# Side-chain substitutions in a minibinder against a DUF7673 domain-containing protein

The target is a DUF7673 domain-containing protein with the sequence: MNESISAAMAKIYAYDQERPALIAAGNQALVRLAPIALQPTDQARTIGRFLLGLYNGEEFPFDLTDLRGLDLDLFQDCLAVLVMDYSPELEVHERVPDGDAIWQRLIELWAPEAA

The starting minibinder has 89 residues: SNNEQRRRAVPRARYLSGQVPIQQGVIDRHLALLQAIADRIAELRAAGDPEDAGELAQLERQYVHLRAYIQGLVAFKQKLIDLIARLLQ

Backbone model:
Amino acid sequence: MNESISAAMAKIYAYDQERPALIAAGNQALVRLAPIALQPTDQARTIGRFLLGLYNGEEFPFDLTDLRGLDLDLFQDCLAVLVMDYSPELEVHERVPDGDAIWQRLIELWAPEAA
Amino acid sequence: SNNEQRRRAVPRARYLSGQVPIQQGVIDRHLALLQAIADRIAELRAAGDPEDAGELAQLERQYVHLRAYIQGLVAFKQKLIDLIARLLQ
């Protein structure tokens, strides 16, 4: 038996089994984070730039160490969003009600070249 | 509302165009695993050892599962391609 094939397939099976729960947790986290990112706070700026980076990392690069400035529950929500976004079935803005409008507002508020 | 979305279409299409080769890379790595499974199946069939029947059956199940998994990856890449085309119309 090829141990390399078995090890690789075990990871794929486990991920396939866990995926629905990971996506549900990430959706809940994303729904919590989006309105917070619209507030006029330093944590909102970090969350907003994080969400922009997931939307378009080429235009909106994100400094990962800025996550250190988040309250723990907000940081854990960002991690849950990253875990969900690994599964590329939908873009982040497609997962939030009124997502197109919200991300347009995030660009206006937090994009690095917004003056 | 649709005029504003049109003005942002080119930046969005450009970003998505960069994601297509990234997703192709993911697909290619899984295709390499699928080929490794196919090669092992062919090896065991050529040997014809009846003590390999359990391993052969397991590999055949792994092949079917991985192929379906890859079809999902391909569907996402196709979604990106279709969206790019619509954005550039």
């Amino acid at each position: 038996m090829n141990e390399s094939i078995s090890a690789a397939m075990a990871k794929i099976y486990a991920y396939d089994q866990e995926r629905p729960a990971l996506i549900a947790a990430g959706n809940q986290a994303l729904v919590r984070l989006a309105p917070i990112a619209l507030q006029p706070t330093d944590q909102a700026r970090t969350i907003g730039r994080f969400l922009l980076g997931l939307y378009n990392g080429e235009e909106f690069p994100f400094d990962l160490t800025d996550l250190r400035g988040l309250d723990l529950d907000l940081f854990q929500d960002c991690l849950a969003v990253l875990v969900m976004d690994y599964s590329p079935e939908l873009e982040v803005h497609e997962r939030v009600p009124d997502g197109d409008a919200i991300w347009q507002r995030l660009i206006e508020l937090w994009a690095p070249e917004a003056a | 509302s649709n005029n504003e979305q049109r003005r942002r279409a080119v930046p969005r299409a450009r970003y998505l165009s960069g994601q297509v080769p990234i997703q192709q890379g993911v697909i290619d790595r899984h295709l390499a695993l699928l080929q490794a499974i196919a090669d092992r199946i062919a090896e065991l069939r050529a040997a014809g050892d009846p003590e390999d029947a359990g391993e052969l059956a397991q590999l055949e199940r792994q092949y079917v599962h991985l192929r379906a998994y890859i079809q999902g990856l391909v569907a996402f890449k196709q979604k990106l391609i279709d969206l790019i085309a619509r954005l550039l119309q």

The site has two parts. A target helix presents Ile5, Ala8, Met9, Ile12, Tyr13 and Asp16 to binder helices 1 and 2. Elsewhere, the surface around target Tyr55 and Asn56 meets the beginning of helix 1, while target loop residues Pro88 and Glu89 meet the later turns of helix 2.

All structures and binding effects described here are computed predictions, not experimental findings. Each mutant is compared with its parent, the best design up to that point. Target residues are labelled as such, and all others belong to the binder.

## The target helix and the surface around target Asn56

The first mutant has phenylalanine in place of Gln58 and isoleucine in place of Gln62, both in helix 2. Gln58 has no lasting contact, whereas Gln62 rests on target Met9. Following these substitutions, the binder is predicted to bind far less tightly, and the parent is kept. No reliable bound arrangement emerges, so contacts cannot explain the loss or assign it to either change.

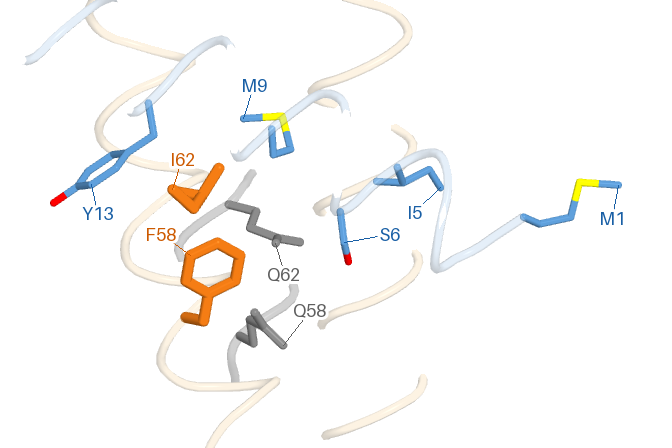
Phenylalanine in place of Gln58 and isoleucine in place of Gln62 near target Ile5, Met9 and Tyr13, with old side chains gray, new ones orange and target residues blue. These views use one predicted model apiece and draw its polar contacts as dashes; only those that persist from model to model count as bonds in the text.

Leucine in place of His30 alters a helix 1 residue that grazes target Ile12. In the predictions, this substitution underperforms the parent. Leucine likewise only brushes target Ile12, and although Arg8 gains a hydrogen bond to target Gln104 and Leu73 meets target Pro88, these contacts do not explain the decline.

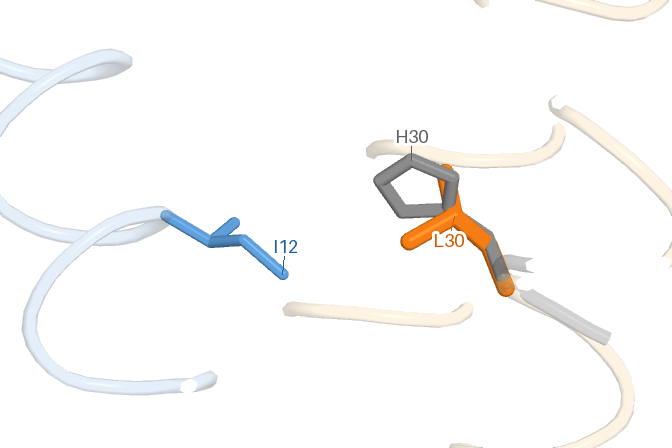
Leucine in place of His30, beside target Ile12.

Tryptophan in place of Arg8 comes with histidine in place of Tyr15. In the parent's helix 1, Arg8 lies against target Ile107, and Tyr15 against target Tyr55 and Asn56. The modelled mutant performs on par with the parent and is not retained. Trp8 spreads over target Glu59, Phe60 and Ile107, while His15 keeps only target Asn56. Arg14 gains a salt bridge to target Glu59 as Arg12 loses one to target Glu91, so gains and losses may cancel.

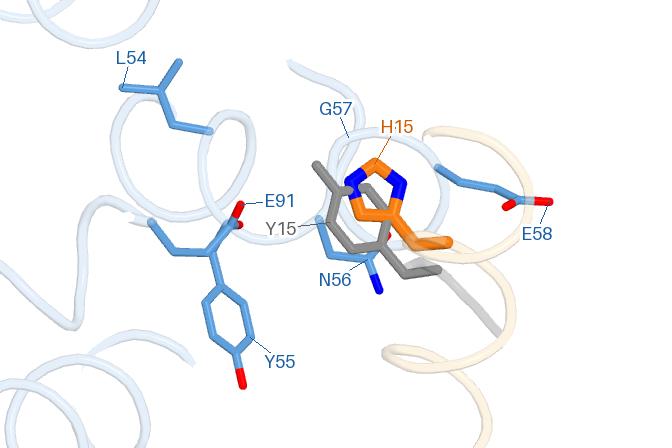
Histidine in place of Tyr15, near target Tyr55, Asn56, Glu58 and Glu91.

On helix 2, His65 leans on target Tyr13 and hydrogen-bonds to target Asp16. Should the binder carry phenylalanine in place of His65, its affinity is expected to rise, and this mutant becomes the parent. Phe65 contacts both target residues without the hydrogen bond, suggesting that a larger, nonpolar ring covers this patch better. New hydrogen bonds elsewhere, including one from Arg12 to target Tyr55, may contribute.

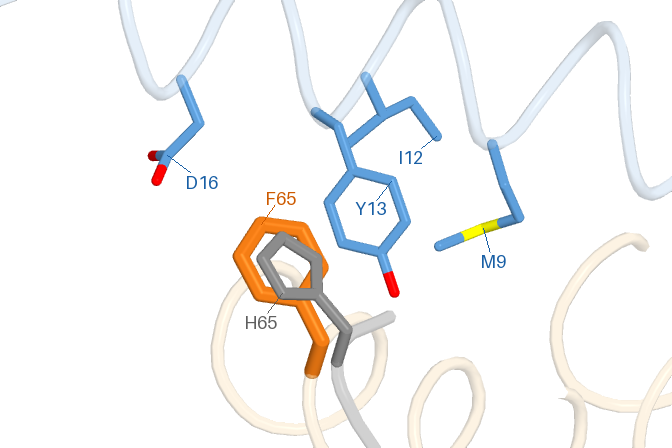
Phenylalanine in place of His65, with target Met9, Ile12, Tyr13 and Asp16.

Serine in place of Gln5 shortens a helix 1 side chain that just reaches target Gln104. The resulting binder matches the parent in predicted binding and is set aside. Ser5 has no persistent contact, so the original touch probably matters little.

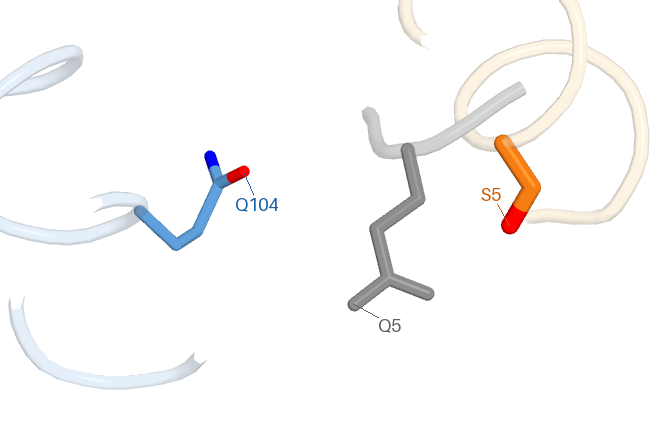
Serine in place of Gln5, with target Gln104.

Arg61, on helix 2, skims target Tyr13. When methionine is introduced in place of Arg61, the computed complex is about as tight, and the parent stands. Met61 is equally peripheral, suggesting that the positive charge is dispensable.

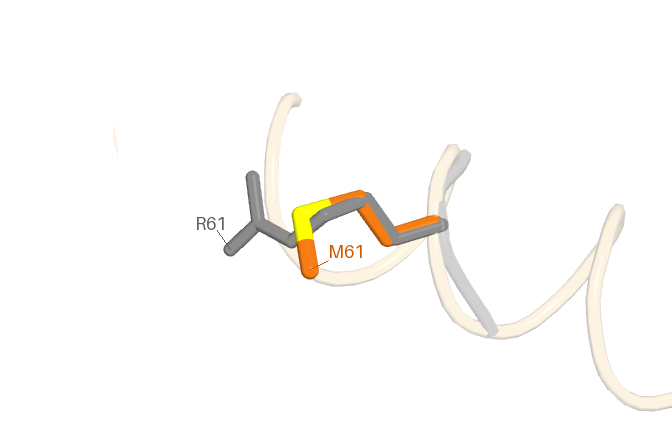
Methionine in place of Arg61, with no target residue near enough to be drawn.

The next mutant has serine in place of Pro11, a helix 1 residue whose backbone hydrogen-bonds to target Asn56. Following this substitution, the binder is predicted to bind more tightly, and Ser11 is carried forward. Serine hydrogen-bonds to both target Asn56 and Glu59. Its small hydroxyl side chain plausibly suits this polar loop, and removing proline may also steady the helix.

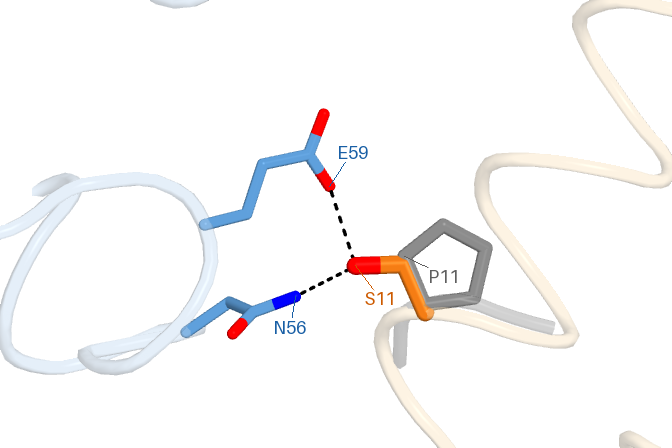
Serine in place of Pro11, beside target Asn56 and Glu59.

## The helical face from target Ile5 to Asp16

Isoleucine in place of Ala36 enlarges a helix 1 residue that sits on target Ile5. Against the target, the modelled mutant performs much like the parent, which is kept. Ile36 also reaches target Met1, but Leu33 loses target Ile5, so the added bulk seems merely to redistribute the packing.

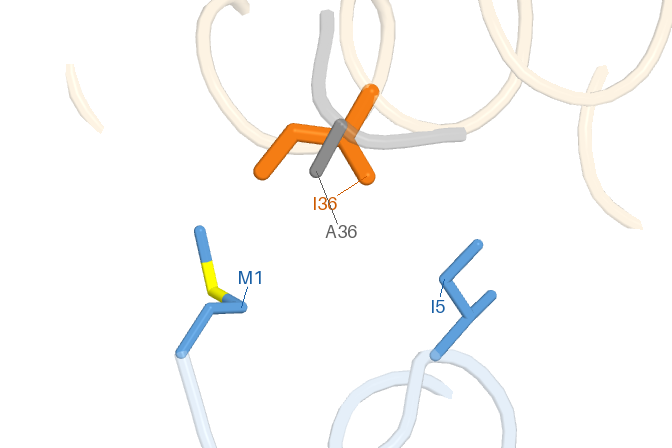
Isoleucine in place of Ala36, with target Met1 and Ile5.

Phe65 covers target Tyr13 and Asp16. Should glycine stand in place of Phe65, predicted affinity falls steeply, so phenylalanine stays. Gly65 makes no stable contact, and Lys79 loses its hydrogen bond to the backbone of target Glu89. Loss of the ring's packing is the likely cause, perhaps compounded by glycine's tendency to loosen helices.

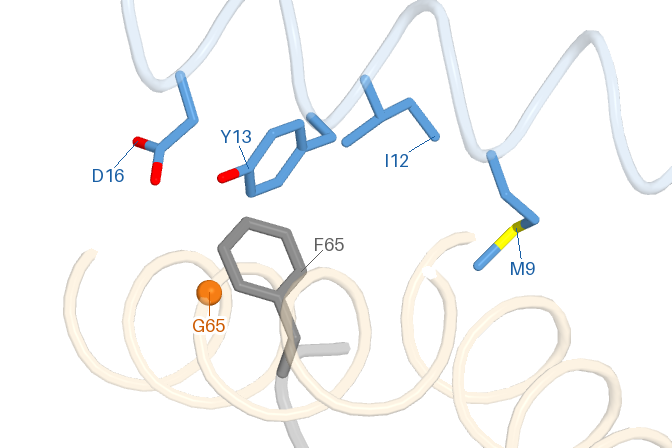
Glycine in place of Phe65, opposite target Met9, Ile12, Tyr13 and Asp16.

Another mutant puts phenylalanine in place of both Ala36 and Leu66, which touch target Ile5 and Met9 respectively. This binder falls short of the parent in computed binding. Phe36 adds target Met1 and Phe66 adds target Ile12, but Leu33 parts from target Ala8 and Gln62 from target Tyr13. The rings may crowd their neighbors off the target helix, although neither is tested alone.

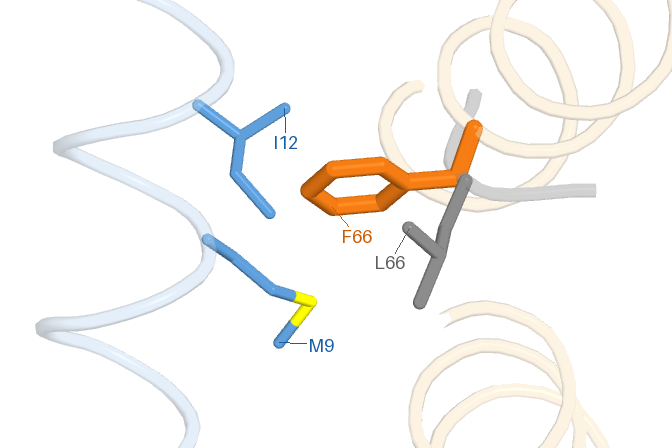
Phenylalanine in place of Leu66, with target Met9 and Ile12.

Glutamate in place of Pro21 is paired with aspartate in place of Gln62. Pro21, in helix 1, has no regular partner, while Gln62 lies against target Met9 and Tyr13. When both are introduced, the modelled complex is tighter, and the mutant becomes the parent. Asp62 keeps both contacts and adds a hydrogen bond to target Tyr13, whereas Glu21 stays clear of the target. The gain could reflect that bond, a more regular helix without proline, or both.

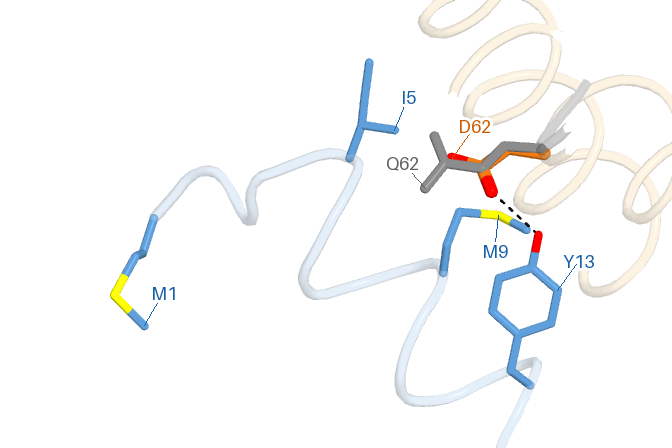
Aspartate in place of Gln62, near target Ile5, Met9 and Tyr13.

## The margins beside target Tyr13 and Glu91

Tyrosine in place of Arg61 brings a ring to a position in glancing contact with target Tyr13. Following this substitution, the binder is expected to bind about as tightly as the parent, which is retained. Tyr61 does settle against target Tyr13, but the extra aromatic contact apparently adds little.

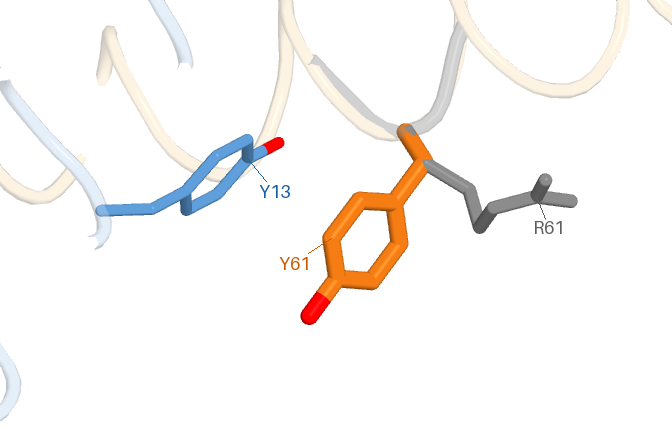
Tyrosine in place of Arg61, beside target Tyr13.

Valine in place of Gln58 changes another residue that, in this parent, only brushes target Tyr13. Its predicted standing is level with the parent, and it is not adopted. The shorter valine loses that touch, seemingly without cost.

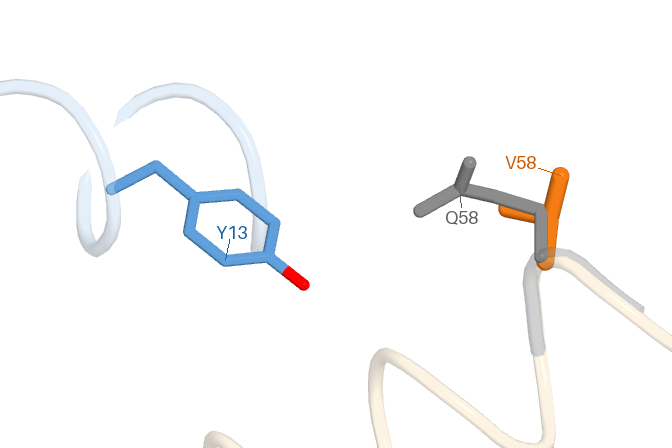
Valine in place of Gln58, with target Tyr13.

Isoleucine in place of Gln58 affects the same faint contact with target Tyr13. This mutant also performs on par with the parent in the model, and Gln58 remains. Ile58 does not engage the target, and Asp62 no longer packs against target Tyr13. Together with valine, this suggests that position 58 supplies little binding.

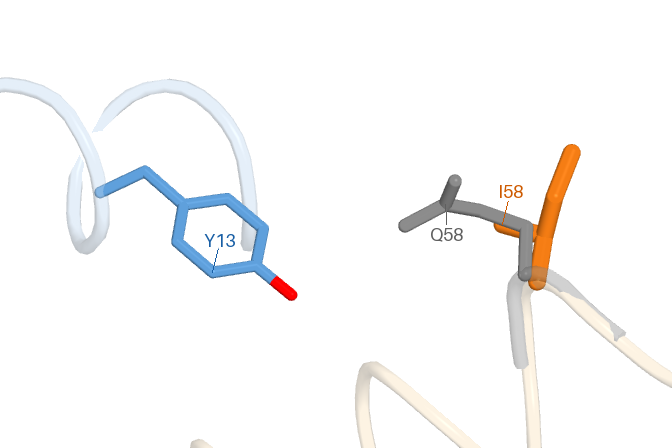
Isoleucine in place of Gln58, with target Tyr13.

On helix 1, Leu16 scarcely reaches target Glu91. Should the binder carry glutamine in place of Leu16, its computed affinity holds steady, leaving the parent unchanged. Gln16 hydrogen-bonds to target Glu91, but this may only replace bonds that both groups would otherwise make with water.

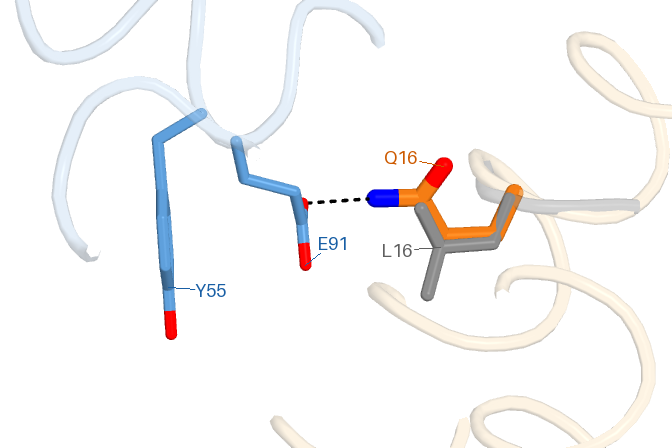
Glutamine in place of Leu16, near target Tyr55 and Glu91.

## The surfaces around target Met9 and Glu58

Methionine in place of Asp62 replaces a residue that contacts target Met9 and hydrogen-bonds to target Tyr13. This binder matches the parent in predicted binding, and aspartate is kept. Met62 touches only target Met9. The hydrogen bond therefore appears replaceable, perhaps by the nonpolar packing of a flexible chain.

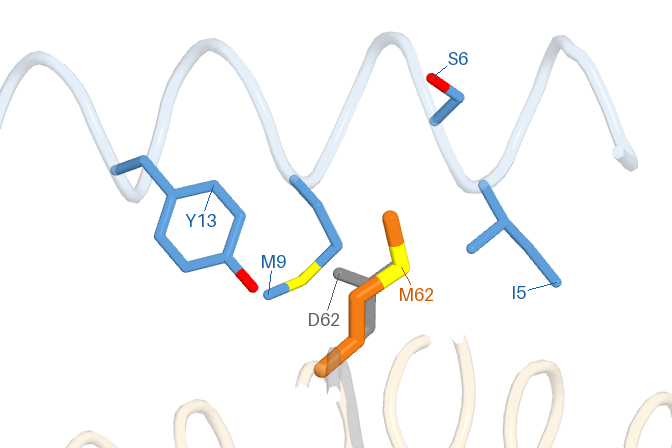
Methionine in place of Asp62, with target Ile5, Ser6, Met9 and Tyr13.

Tryptophan in place of Leu16 accompanies isoleucine in place of Asp62, altering the slight contact with target Glu91 and the closer ones with target Met9 and Tyr13. When the pair is introduced, the predicted complex is far weaker, and both are discarded. Trp16 finds no steady partner, Ile62 meets target Ile12, Tyr13 and Asp16, and Tyr15 leaves target Tyr55, which suggests a shifted binder. Both mutants containing Ile62 fare very poorly, so its branching near the backbone may fit badly, but neither isolates it.

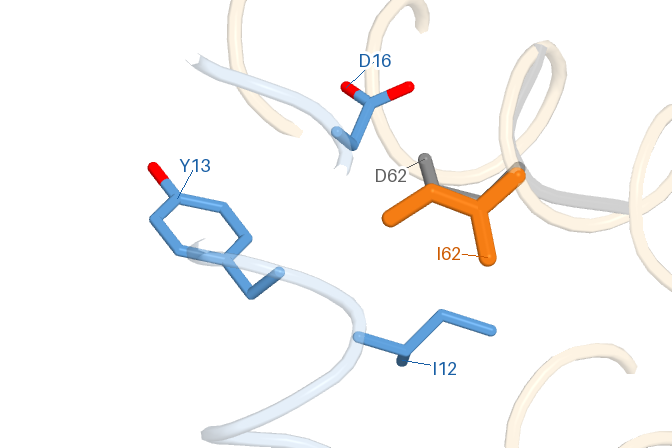
Isoleucine in place of Asp62, with the old binder overlaid on the new pose beside target Ile12, Tyr13 and Asp16.

Phenylalanine in place of Asp62 changes the contact with target Met9 and Tyr13 on its own. The modelled mutant performs worse than the parent. Phe62 touches both residues and adds target Ile12, but Leu33, Ala36 and Ile37 all lose target Ile5. Since methionine forgoes the hydrogen bond without penalty, the likelier cause is a rigid ring levering helix 1 away.

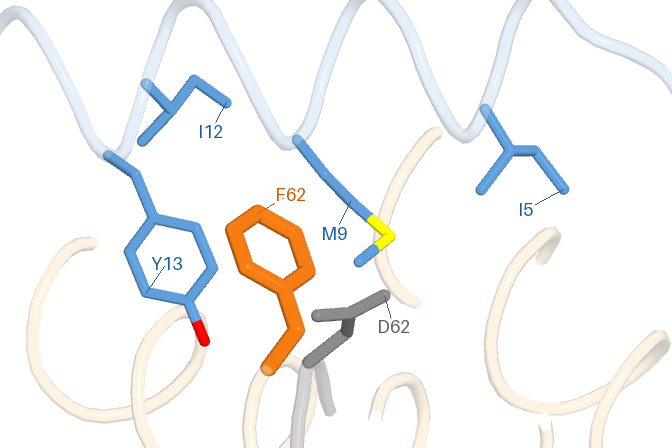
Phenylalanine in place of Asp62, with target Ile5, Met9, Ile12 and Tyr13.

Aspartate in place of Arg14 is combined with asparagine in place of Arg61. Arg14 forms a salt bridge with target Glu58, and Arg61 grazes target Tyr13. Should the binder carry both, its affinity is expected to stay about the same, and the parent is kept. The new residues make only slight contact with those same partners. The lost salt bridge seems to matter little, possibly because water screens it.

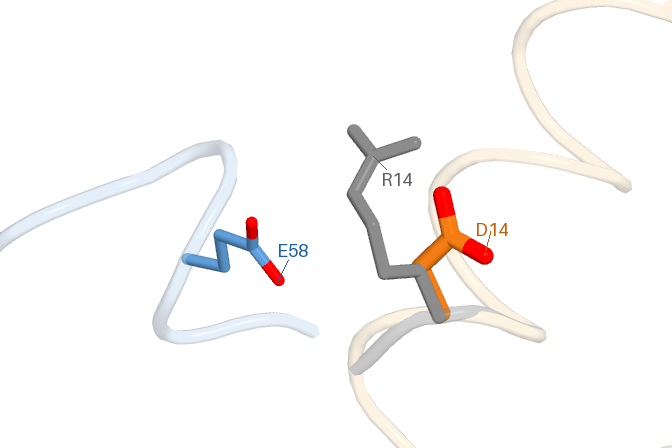
Aspartate in place of Arg14, beside target Glu58.

## The interface as a whole

The best design has serine in place of Pro11, glutamate in place of Pro21, aspartate in place of Gln62 and phenylalanine in place of His65. It is predicted to bind far better than the starting design, with a confidently modelled interface.

Its sequence is: SNNEQRRRAVSRARYLSGQVEIQQGVIDRHLALLQAIADRIAELRAAGDPEDAGELAQLERDYVFLRAYIQGLVAFKQKLIDLIARLLQ

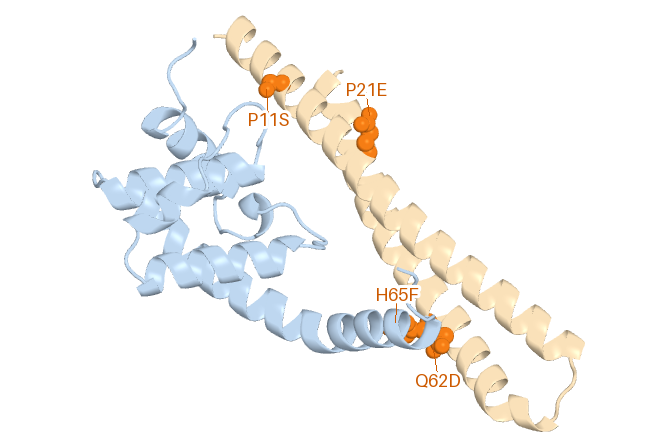
The final complex, with the target pale blue, the binder pale orange and side chains that differ from the start as orange spheres.

Along the target helix, the predictions favor a closely fitted, largely nonpolar surface. Position 65 does best with phenylalanine over target Tyr13 and Asp16. Leu33, Ala36, Ile37 and Leu59 gather around target Ile5, Leu66 meets target Met9, and Tyr69 covers target Ile12. Position 62 accepts either a small hydrogen-bonding aspartate or a flexible methionine.

At the loops, the predictions favor serine over proline at position 11, facing target Asn56 and Glu59. Arg7, Arg8, Arg12 and Lys79 pair with target glutamates, while Tyr15 rests on target Tyr55 and Phe76 on target Pro88, although none of these is varied alone. Positions 5, 14, 16, 58 and 61 tolerate some change without predicted gain.

The predictions disfavor glycine at 65, leucine at 30 and phenylalanine at 62, along with paired phenylalanines at 36 and 66 and both combinations containing isoleucine at 62. Added bulk near target Met9 warrants particular caution, because the contacts it makes can come at the expense of the surrounding packing.